# Fitting a nanobody to a DUF424 protein

How does a binder grip a surface that mixes greasy side chains with exposed backbone and scattered charges? Nonpolar groups need close neighbours, while polar groups that give up their water need hydrogen bonds in return. That is the problem posed by this site on a DUF424 domain-containing protein from Caldisphaera.

Target sequence: MSYYINIINLETGEIMISMADKEIIGKKFEQRDGIVIDVDQNFYGSKLVDDEEALIYLKSADILILTGSKIVDMAIKEGIVNPDSVLEINGVKHVQVYKFAF

Starting nanobody (VHH): EVQLVESGGGLVQAGGFLRLSCELRGSIFGFVPTAWFRQAPGKEREFVAGMGNKGRYGEFVKGRFTISRDNAKSTVYLQMSSLKPEDTAIYFCARKDLIFSGSYFKMKIYWGRGTQVTVSS

Predicted complex (target, then binder):
Amino acid sequence: MSYYINIINLETGEIMISMADKEIIGKKFEQRDGIVIDVDQNFYGSKLVDDEEALIYLKSADILILTGSKIVDMAIKEGIVNPDSVLEINGVKHVQVYKFAF
Amino acid sequence: EVQLVESGGGLVQAGGFLRLSCELRGSIFGFVPTAWFRQAPGKEREFVAGMGNKGRYGEFVKGRFTISRDNAKSTVYLQMSSLKPEDTAIYFCARKDLIFSGSYFKMKIYWGRGTQVTVSS
């Protein structure tokens, strides 16, 4: 079990899935220019999944919010995430993936 | 701090071509989903084309417009062809961001100022 997950049904009908590496839950990462990644458990959930289940969720969401090198690198390997879209703050990778822009 | 700058609008004859550009300026977090909307006088703003991981188009486009992206220039394009007088409108680009604050989030949409497209018959 390596990843926290939350499944969020937006009012517009889209399914948003947030995932974070287990090891960084509850931490905050900040750069000098005020950019903050808050790995808040309420947002990323309390349910844990392994690599196999995480991969299924990576393929099924309309919107993905991913934080942590393990989950982001998995998504890159599977072709779901373009490496050029990944934000890195103090060694923590973060990416947002939208199936459609609007 | 975040700016969307549209360009490429103008006056064109029916059947003509235009390419609109939307340059993203300011702080940027990698790939950002970007779309084009348009608004004719007295009408509501309507979706034209969007570029997330996949592209999609409003039904009225019918293959006449193509959205594309140049990541090196931080620019999204709308290539318009077979233009009709009913395509006359102000064209806006928009980006969608997820904004986090503590334990909550919200979607925020940033809009450009728009570029006028006028198609004469």
């Amino acid at each position: 079990m390596s990843y926290y997950i939350n499944i969020i049904n937006l009012e517009t009908g889209e399914i948003m899935i947030s995932m974070a590496d287990k090891e960084i839950i509850g931490k905050k990462f900040e750069q000098r220019d005020g950019i903050v990644i808050d790995v808040d458990q309420n947002f990323y959930g309390s349910k844990l999944v392994d690599d196999e289940e995480a991969l299924i969720y990576l393929k099924s969401a309309d919107i993905l919010i991913l934080t942590g090198s393990k989950i982001v690198d998995m998504a890159i390997k599977e072709g779901i995430v373009n490496p050029d879209s990944v934000l890195e703050i103090n060694g923590v990778k973060h990416v947002q993936v939208y199936k459609f822009a609007f | 701090e975040v700016q969307l700058v549209e360009s490429g609008g103008g006056l064109v004859q029916a059947g003509g071509f235009l390419r609109l550009s939307c340059e993203l300026r300011g702080s940027i977090f990698g790939f950002v989903p970007t779309a084009w909307f348009r608004q004719a006088p007295g009408k509501e703003r309507e979706f034209v084309a969007g570029m997330g991981n996949k592209g999609r188009y409003g039904e009225f486009v019918k293959g006449r417009f193509t959205i594309s992206r140049d990541n090196a220039k931080s620019t999204v394009y709308l290539q318009m062809s077979s233009l009709k007088p009913e395509d006359t409108a102000i064209y806006f680009c928009a980006r969608k961001d997820l904004i986090f604050s503590g334990s909550y989030f919200k979607m925020k949409i940033y809009w450009g100022r728009g570029t006028q497209v006028t198609v004469s018959s």

Every structure and every change in binding described here is a prediction, not a measurement. Numbering runs sequentially along each chain, with no antibody scheme. Each mutant is built on, and compared with, the best nanobody so far, called the working design. Mutated residues always belong to the nanobody, and the residues they touch to the target.

## P33V + N53E + A94Y

Pro33 in CDR1 rests on the target's Tyr98 and Ala101, Asn53 in CDR2 pairs its backbone with Tyr98 and Lys99, and Ala94 in CDR3 meets Phe102. What happens when they become valine, glutamate and tyrosine?

The modelled interface deteriorates, and the starting nanobody remains the working design. The mutant cannot be placed reliably on the target. Tyrosine may crowd Phe102, but any of the mutations could be responsible.

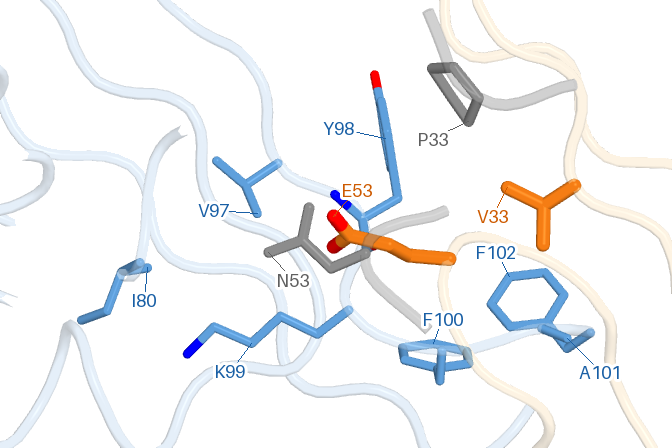
N53E and P33V near the target's Tyr98, Lys99 and Ala101, with old side chains in gray, new ones in orange and target residues in blue. In every panel, a dashed line is a polar contact in that particular model; the text counts only contacts that most of the models share.

## T34V

Thr34 in CDR1 only grazes the target's Ala101. Does exchanging its hydroxyl for a methyl matter?

This mutation is expected to reduce affinity and is dropped. The binding geometry becomes uncertain, which so faint a contact does not explain.

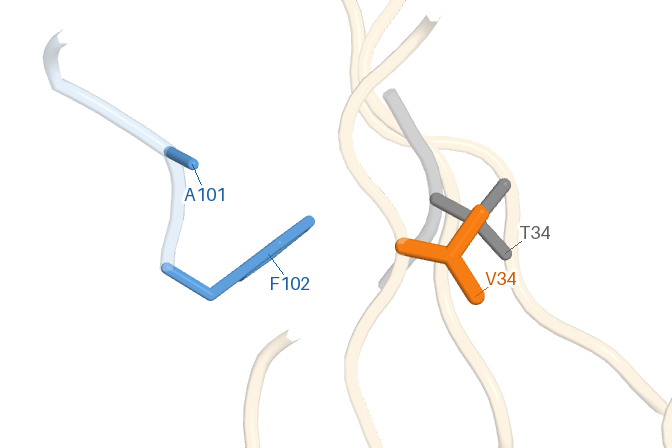
T34V beside the target's Ala101 and Phe102.

## F31I

Phe31 in CDR1 lies against the target's Ser85. How does isoleucine, also hydrophobic but branched, fare there?

Predicted affinity falls, so phenylalanine stays. No dependable arrangement of the complex emerges. Perhaps the flat ring supports the loop or covers the surface in a way isoleucine cannot.

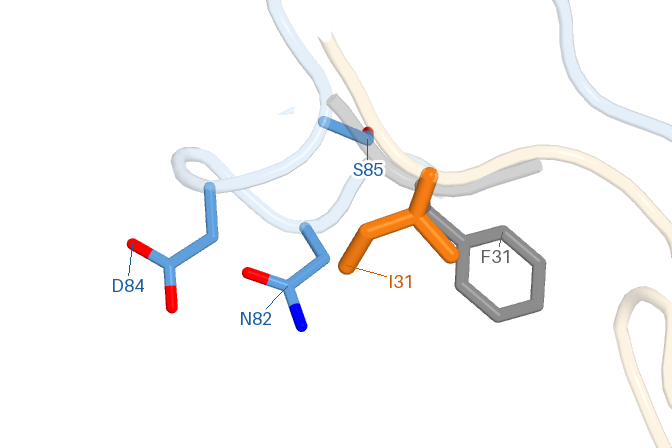
F31I overlaid on the working design's pose, near the target's Asn82, Asp84 and Ser85.

## R95I + L98F + F105W

In CDR3, Arg95 brushes the target's Phe102, Leu98 contacts Ile65 and hydrogen-bonds through its backbone to Tyr98, and Phe105 sits among Ile8, Leu10, Met16 and Phe43. What comes of removing the charge and enlarging both hydrophobic residues?

The modelled interface deteriorates and the mutant is discarded. Its position on the target is unresolved. The larger rings may not fit, though losing the arginine could matter as much.

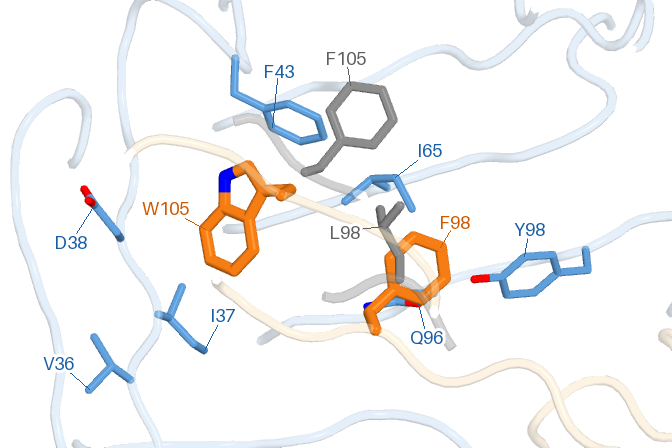
F105W and L98F overlaid on the working design's pose, near the target's Phe43, Ile65 and Tyr98.

## G50W

Gly50 in CDR2 makes marginal contact with the target's Ala101. What does the largest side chain do in place of none?

Tryptophan is expected to reduce affinity, and glycine is retained. With no trustworthy model of the complex, crowding near the target's C-terminal tail is only a plausible guess.

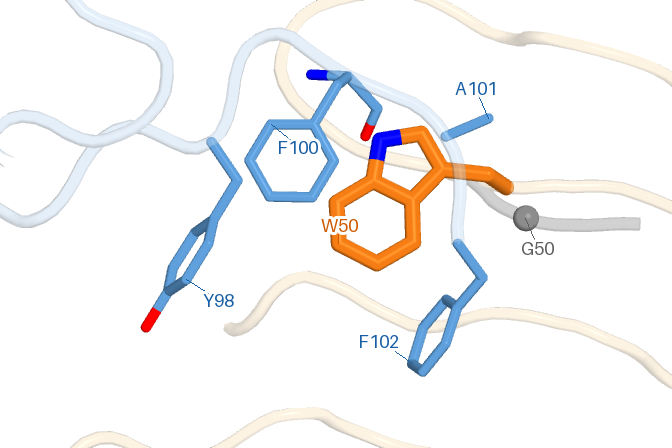
G50W beside the target's Tyr98, Phe100, Ala101 and Phe102.

## P33L + T34R + R56N

Pro33 and Thr34 both reach the target's Ala101, and proline also meets Tyr98. Arg56 in CDR2 leans on the target's Phe100 and hydrogen-bonds to the backbone of Phe102. How do leucine, arginine and asparagine compare?

The working design stands, because the modelled interface deteriorates. The mutant finds no convincing placement. Asparagine may be too short to do arginine's job, but its effect is not isolated.

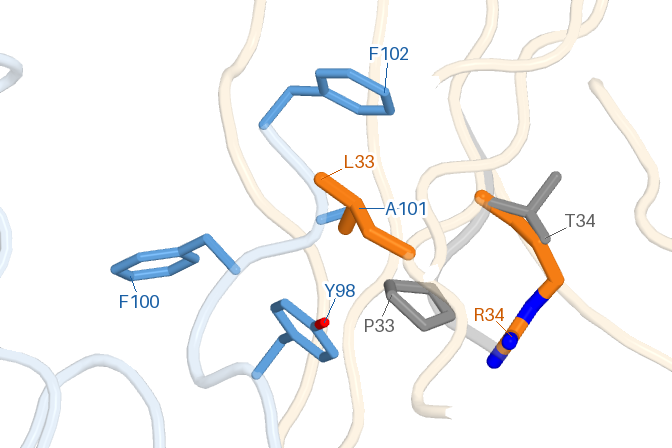
P33L and T34R overlaid on the working design's pose, near the target's Tyr98 and Ala101.

## P33A + F100L + S103G

Pro33 contacts the target's Tyr98 and Ala101. In CDR3, the nanobody's Phe100 meets Phe43, and Ser103 skims Asp40 and Asn42. What if all three shrink?

Together they are expected to reduce affinity, and none is kept. The docking is doubtful. Less packing and looser loops could both contribute.

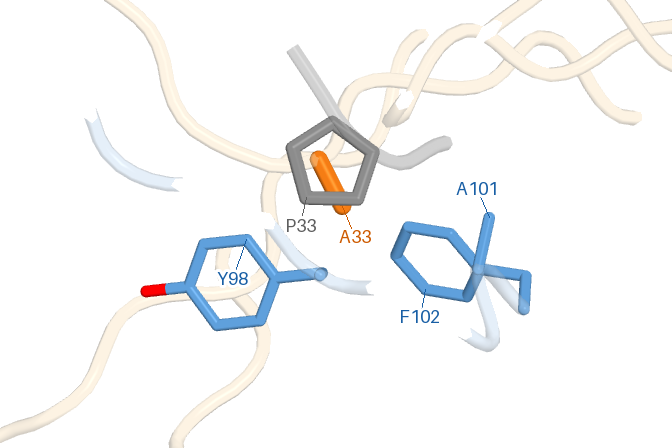
P33A beside the target's Tyr98, Ala101 and Phe102.

## F31V

Phe31 still rests on the target's Ser85. What about valine, a carbon smaller than isoleucine?

The modelled interface deteriorates, again without a credible pose, and the mutation is dropped. Both branched replacements suggest that hydrophobicity alone cannot stand in for this ring.

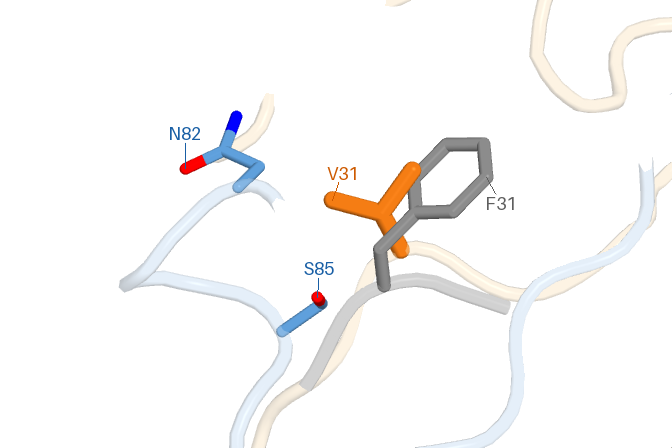
F31V overlaid on the working design's pose, near the target's Asn82 and Ser85.

## P33E + A35S + G55M

Pro33 lies on the target's Tyr98 and Ala101, nearby Ala35 contacts Phe102, and Gly55 in CDR2 grazes the target's Phe100. How does the site respond to an acid, a hydroxyl and a long nonpolar chain?

Affinity is predicted to fall, leaving the working design unchanged. The complex is poorly defined. Burying polar groups against aromatic rings may be costly, as may losing a flexible glycine.

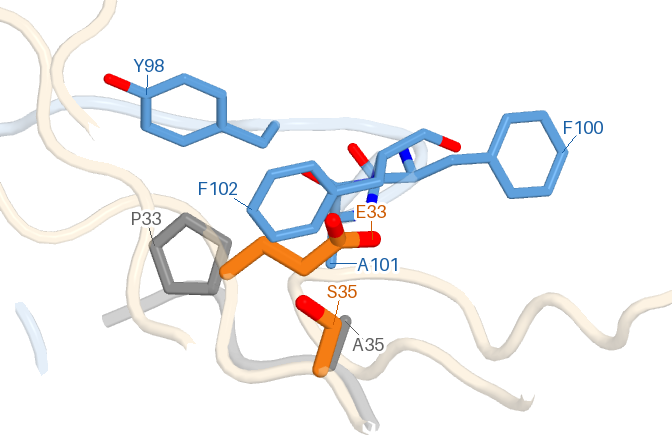
P33E and A35S overlaid on the working design's pose, near the target's Tyr98, Ala101 and Phe102.

## G50L + M51D + K96Y

Gly50 and Met51 in CDR2 lightly touch the target's Ala101. Lys96 in CDR3 hydrogen-bonds to that residue's backbone and lies along Phe102. What follows from leucine, aspartate and tyrosine?

The modelled interface deteriorates, so all three are set aside. No clear binding mode appears. Losing lysine's hydrogen bond is one possible cause, and crowding at position 50 another.

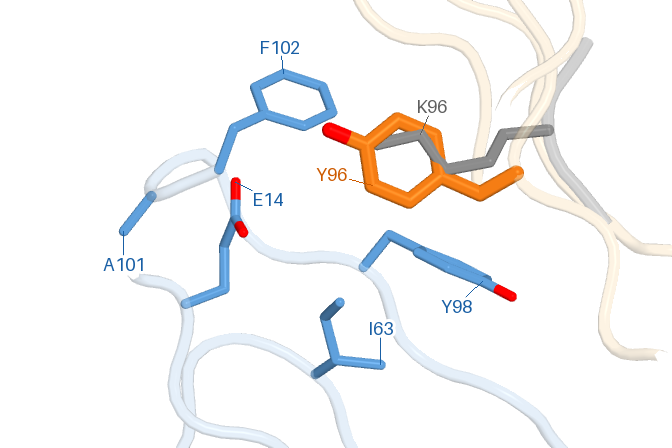
K96Y near the target's Glu14, Ala101 and Phe102.

## P33Q

Here Pro33, against the target's Tyr98 and Ala101, changes alone. What does a flexible, polar glutamine do?

It is expected to reduce affinity and is not kept. Although the pose is unreliable, the comparison shows that this position matters by itself. Proline probably supplies both compact packing and a constrained backbone.

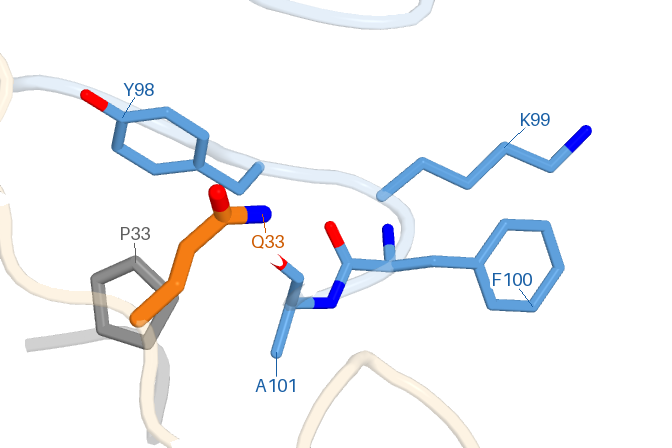
P33Q overlaid on the working design's pose, near the target's Tyr98 and Ala101.

## V32L + N53E + K106R

Val32 in CDR1 and Lys106 in CDR3 have no steady target contact. Asn53 touches the target's Lys99 and pairs with the backbone of Tyr98 and Lys99. What do leucine, glutamate and arginine bring?

The modelled interface improves, and this mutant becomes the working design. Leu32 reaches the target's Gln96. Glu53 keeps the backbone bonds and packs against Val97 and Tyr98, while Arg106 makes no lasting contact. Longer side chains may extend the packing, though the credit cannot be divided. Glutamate at 53 is evidently tolerable in this company.

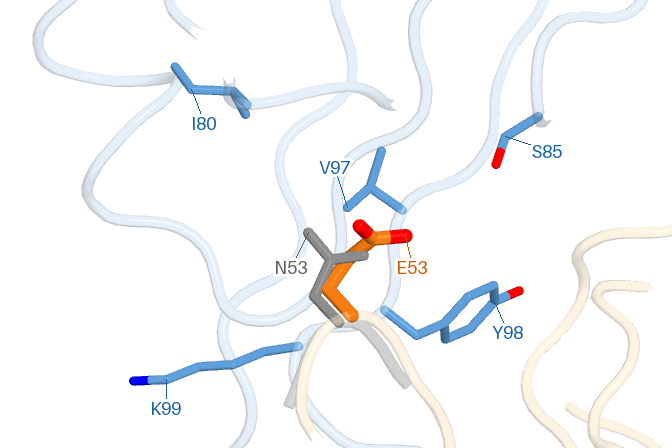
N53E near the target's Val97, Tyr98 and Lys99.

## F31H + R95H + K96G

Phe31 now only brushes the target's Ser85. Arg95 grazes Phe102, and Lys96 packs against it. What is the effect of two histidines and a glycine?

The modelled interface deteriorates sharply, and the mutant is discarded. It has no well-defined placement. Glycine leaves no side chain to cover Phe102, which may compound the loss of the phenyl ring at 31.

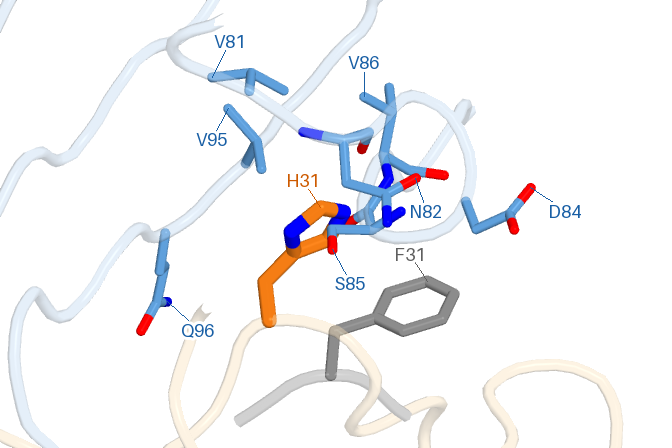
F31H overlaid on the working design's pose, near the target's Asp84, Ser85 and Gln96.

## M107L

Met107 in CDR3 rests on the target's Tyr98. Does a shorter, branched leucine behave differently?

Predicted affinity is essentially unchanged, and methionine stays. Leucine has no steady target contact, suggesting that methionine's contact contributes little here.

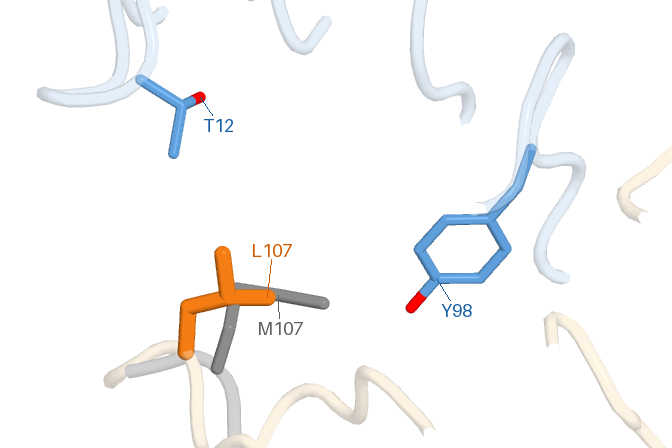
M107L near the target's Thr12 and Tyr98.

## P33A + E53Q + K54N

Pro33 meets the target's Tyr98 and Ala101, and Glu53 runs along Val97 to Lys99. Lys54 in CDR2 touches the target's Phe100 and pairs with the backbone of Lys99, bringing two positive charges close. What if both CDR2 charges become amides and proline becomes alanine?

This combination is expected to reduce affinity greatly and is dropped. The pose is indeterminate. Any relief of charge repulsion seems outweighed, possibly by the loss of proline.

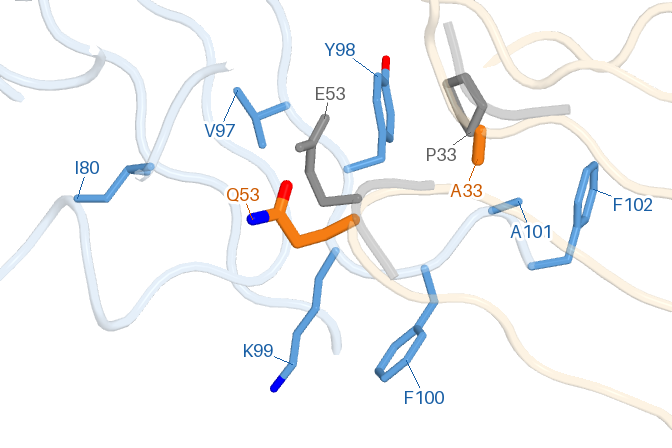
E53Q and P33A near the target's Val97, Tyr98, Lys99 and Ala101.

## G30N + K54F + M107L

Gly30 in CDR1 has no regular partner, Lys54 lies by the target's Lys99 and Phe100, and Met107 touches Tyr98. How do asparagine, phenylalanine and leucine fare together?

They are expected to enhance affinity, and all enter the working design. Asn30 hydrogen-bonds to the backbone of the target's Asp84. Phe54 keeps the backbone pairing and packs on Lys99 and Phe100, while Leu107 now touches Tyr98. The nanobody's Phe29 and Leu98 gain contact with the target's Gln96, whereas its Phe47 leaves Phe102 and its Glu53 stops packing on Tyr98.

Trading repulsion for aromatic packing is an attractive explanation. M107L was neutral alone, which points toward the other mutations without separating them.

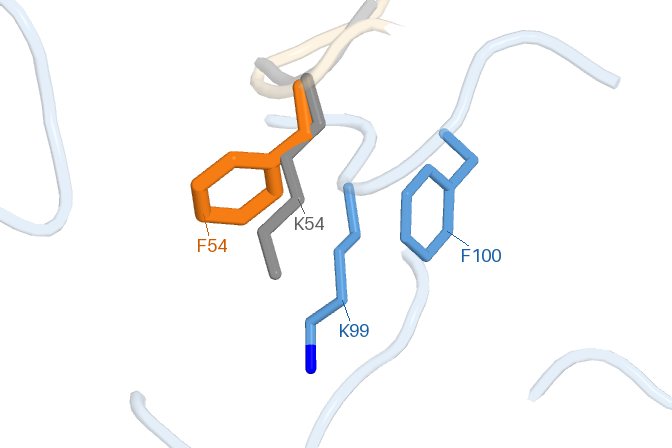
K54F beside the target's Lys99 and Phe100.

## I28F + G50Y + S103G

Ile28 in CDR1 contacts the target's Ile35 and Leu87, Gly50 skims Ala101, and Ser103 now hydrogen-bonds to Asp40. What results from adding two rings and removing the serine side chain?

The modelled interface deteriorates badly, so the working design stands. Tyr50 bonds to the backbone of the target's Tyr98 and touches Phe102, but the nanobody shifts. Phe28 retains only Ile35, and Gly103 loses its partner.

Glu53 gains bonds to the target's Asn82 and Ser85 but loses its backbone pairing with Tyr98. Asn30 also lets go of the target's Asp84, and Pro33 of Ala101. The new contacts apparently cannot repay the disrupted fit, perhaps forced by bulk at 50.

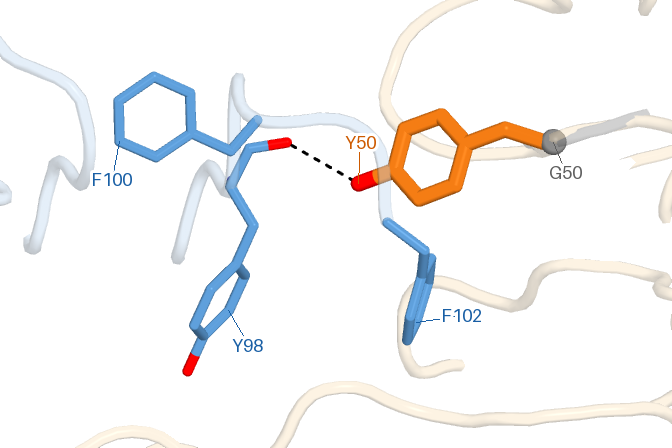
G50Y near the target's Tyr98, Phe100 and Phe102, with the previous nanobody overlaid on the new pose.

## F105P

Phe105 in CDR3 occupies the patch formed by the target's Ile8, Leu10, Met16 and Phe43. What happens with proline's small, rigid ring?

The modelled interface improves, and proline is carried forward. It still contacts Ile8, Met16 and Phe43, while the nanobody's Leu107 takes over Leu10. Proline may stiffen the loop and let its neighbours settle closer, so the patch stays covered with less bulk.

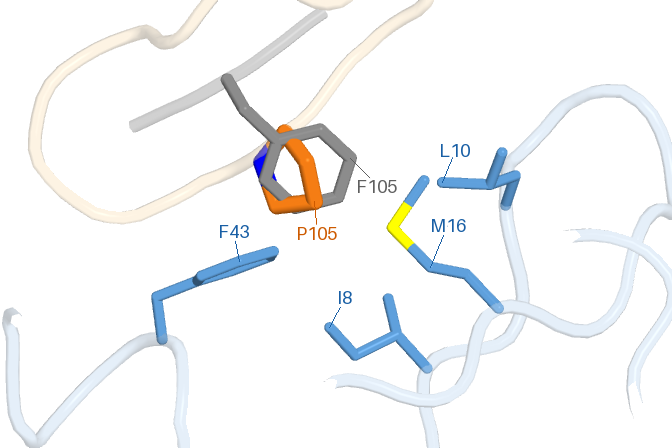
F105P against the target's Ile8, Leu10, Met16 and Phe43.

## What this target wants

The best design carries G30N + V32L + N53E + K54F + F105P + K106R + M107L. Its predicted binding is far better than the starting nanobody's, although confidence in the interface is only moderate.

Final sequence: EVQLVESGGGLVQAGGFLRLSCELRGSIFNFLPTAWFRQAPGKEREFVAGMGEFGRYGEFVKGRFTISRDNAKSTVYLQMSSLKPEDTAIYFCARKDLIFSGSYPRLKIYWGRGTQVTVSS

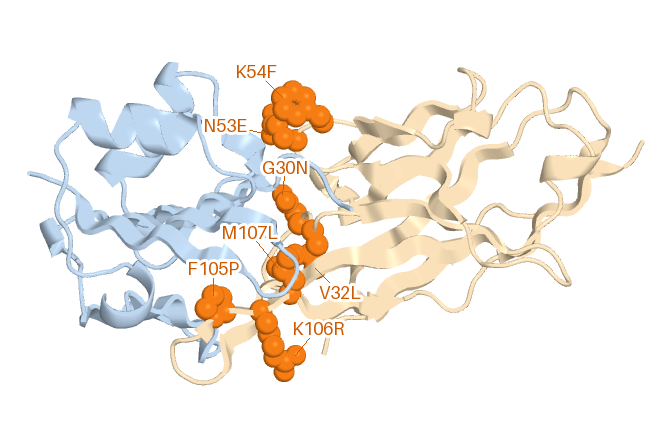
The final complex, with the target in pale blue, the nanobody in pale orange and side chains that differ from the start as orange spheres.

The predictions favor a close fit around the target's tail, Tyr98 to Phe102. Nanobody positions 53 and 54 pair with its backbone, and the best design has glutamate and an uncharged aromatic there. Compact Pro33 covers the target's Tyr98 and Ala101, while the nanobody's Ala35, Phe37, Ala94 and Ile109 surround Phe102. Long, basic Arg56 and Lys96 combine packing with hydrogen bonds to the tail's backbone, and Lys96 also forms a salt bridge with the target's Glu14.

Beyond the tail, the models favor nonpolar cover. The nanobody's Leu98, Phe100, Pro105 and Leu107 spread over the target's Ile8, Leu10, Met16, Phe43 and Ile65, with proline preferred to phenylalanine at 105. Its Ile28 and Phe29 cover the target's Leu87. At the polar rim, its Ser103 and Arg69 hydrogen-bond to the target's Asp40 and Ser85, respectively.

The predictions argue against replacing the nanobody's Pro33 or Phe31, putting valine at 34 or adding bulk at Gly50. More tentatively, they discourage removing Arg56 or Lys96, or setting a positive charge beside the target's Lys99. They favor added contacts that leave the backbone pairing with the tail intact.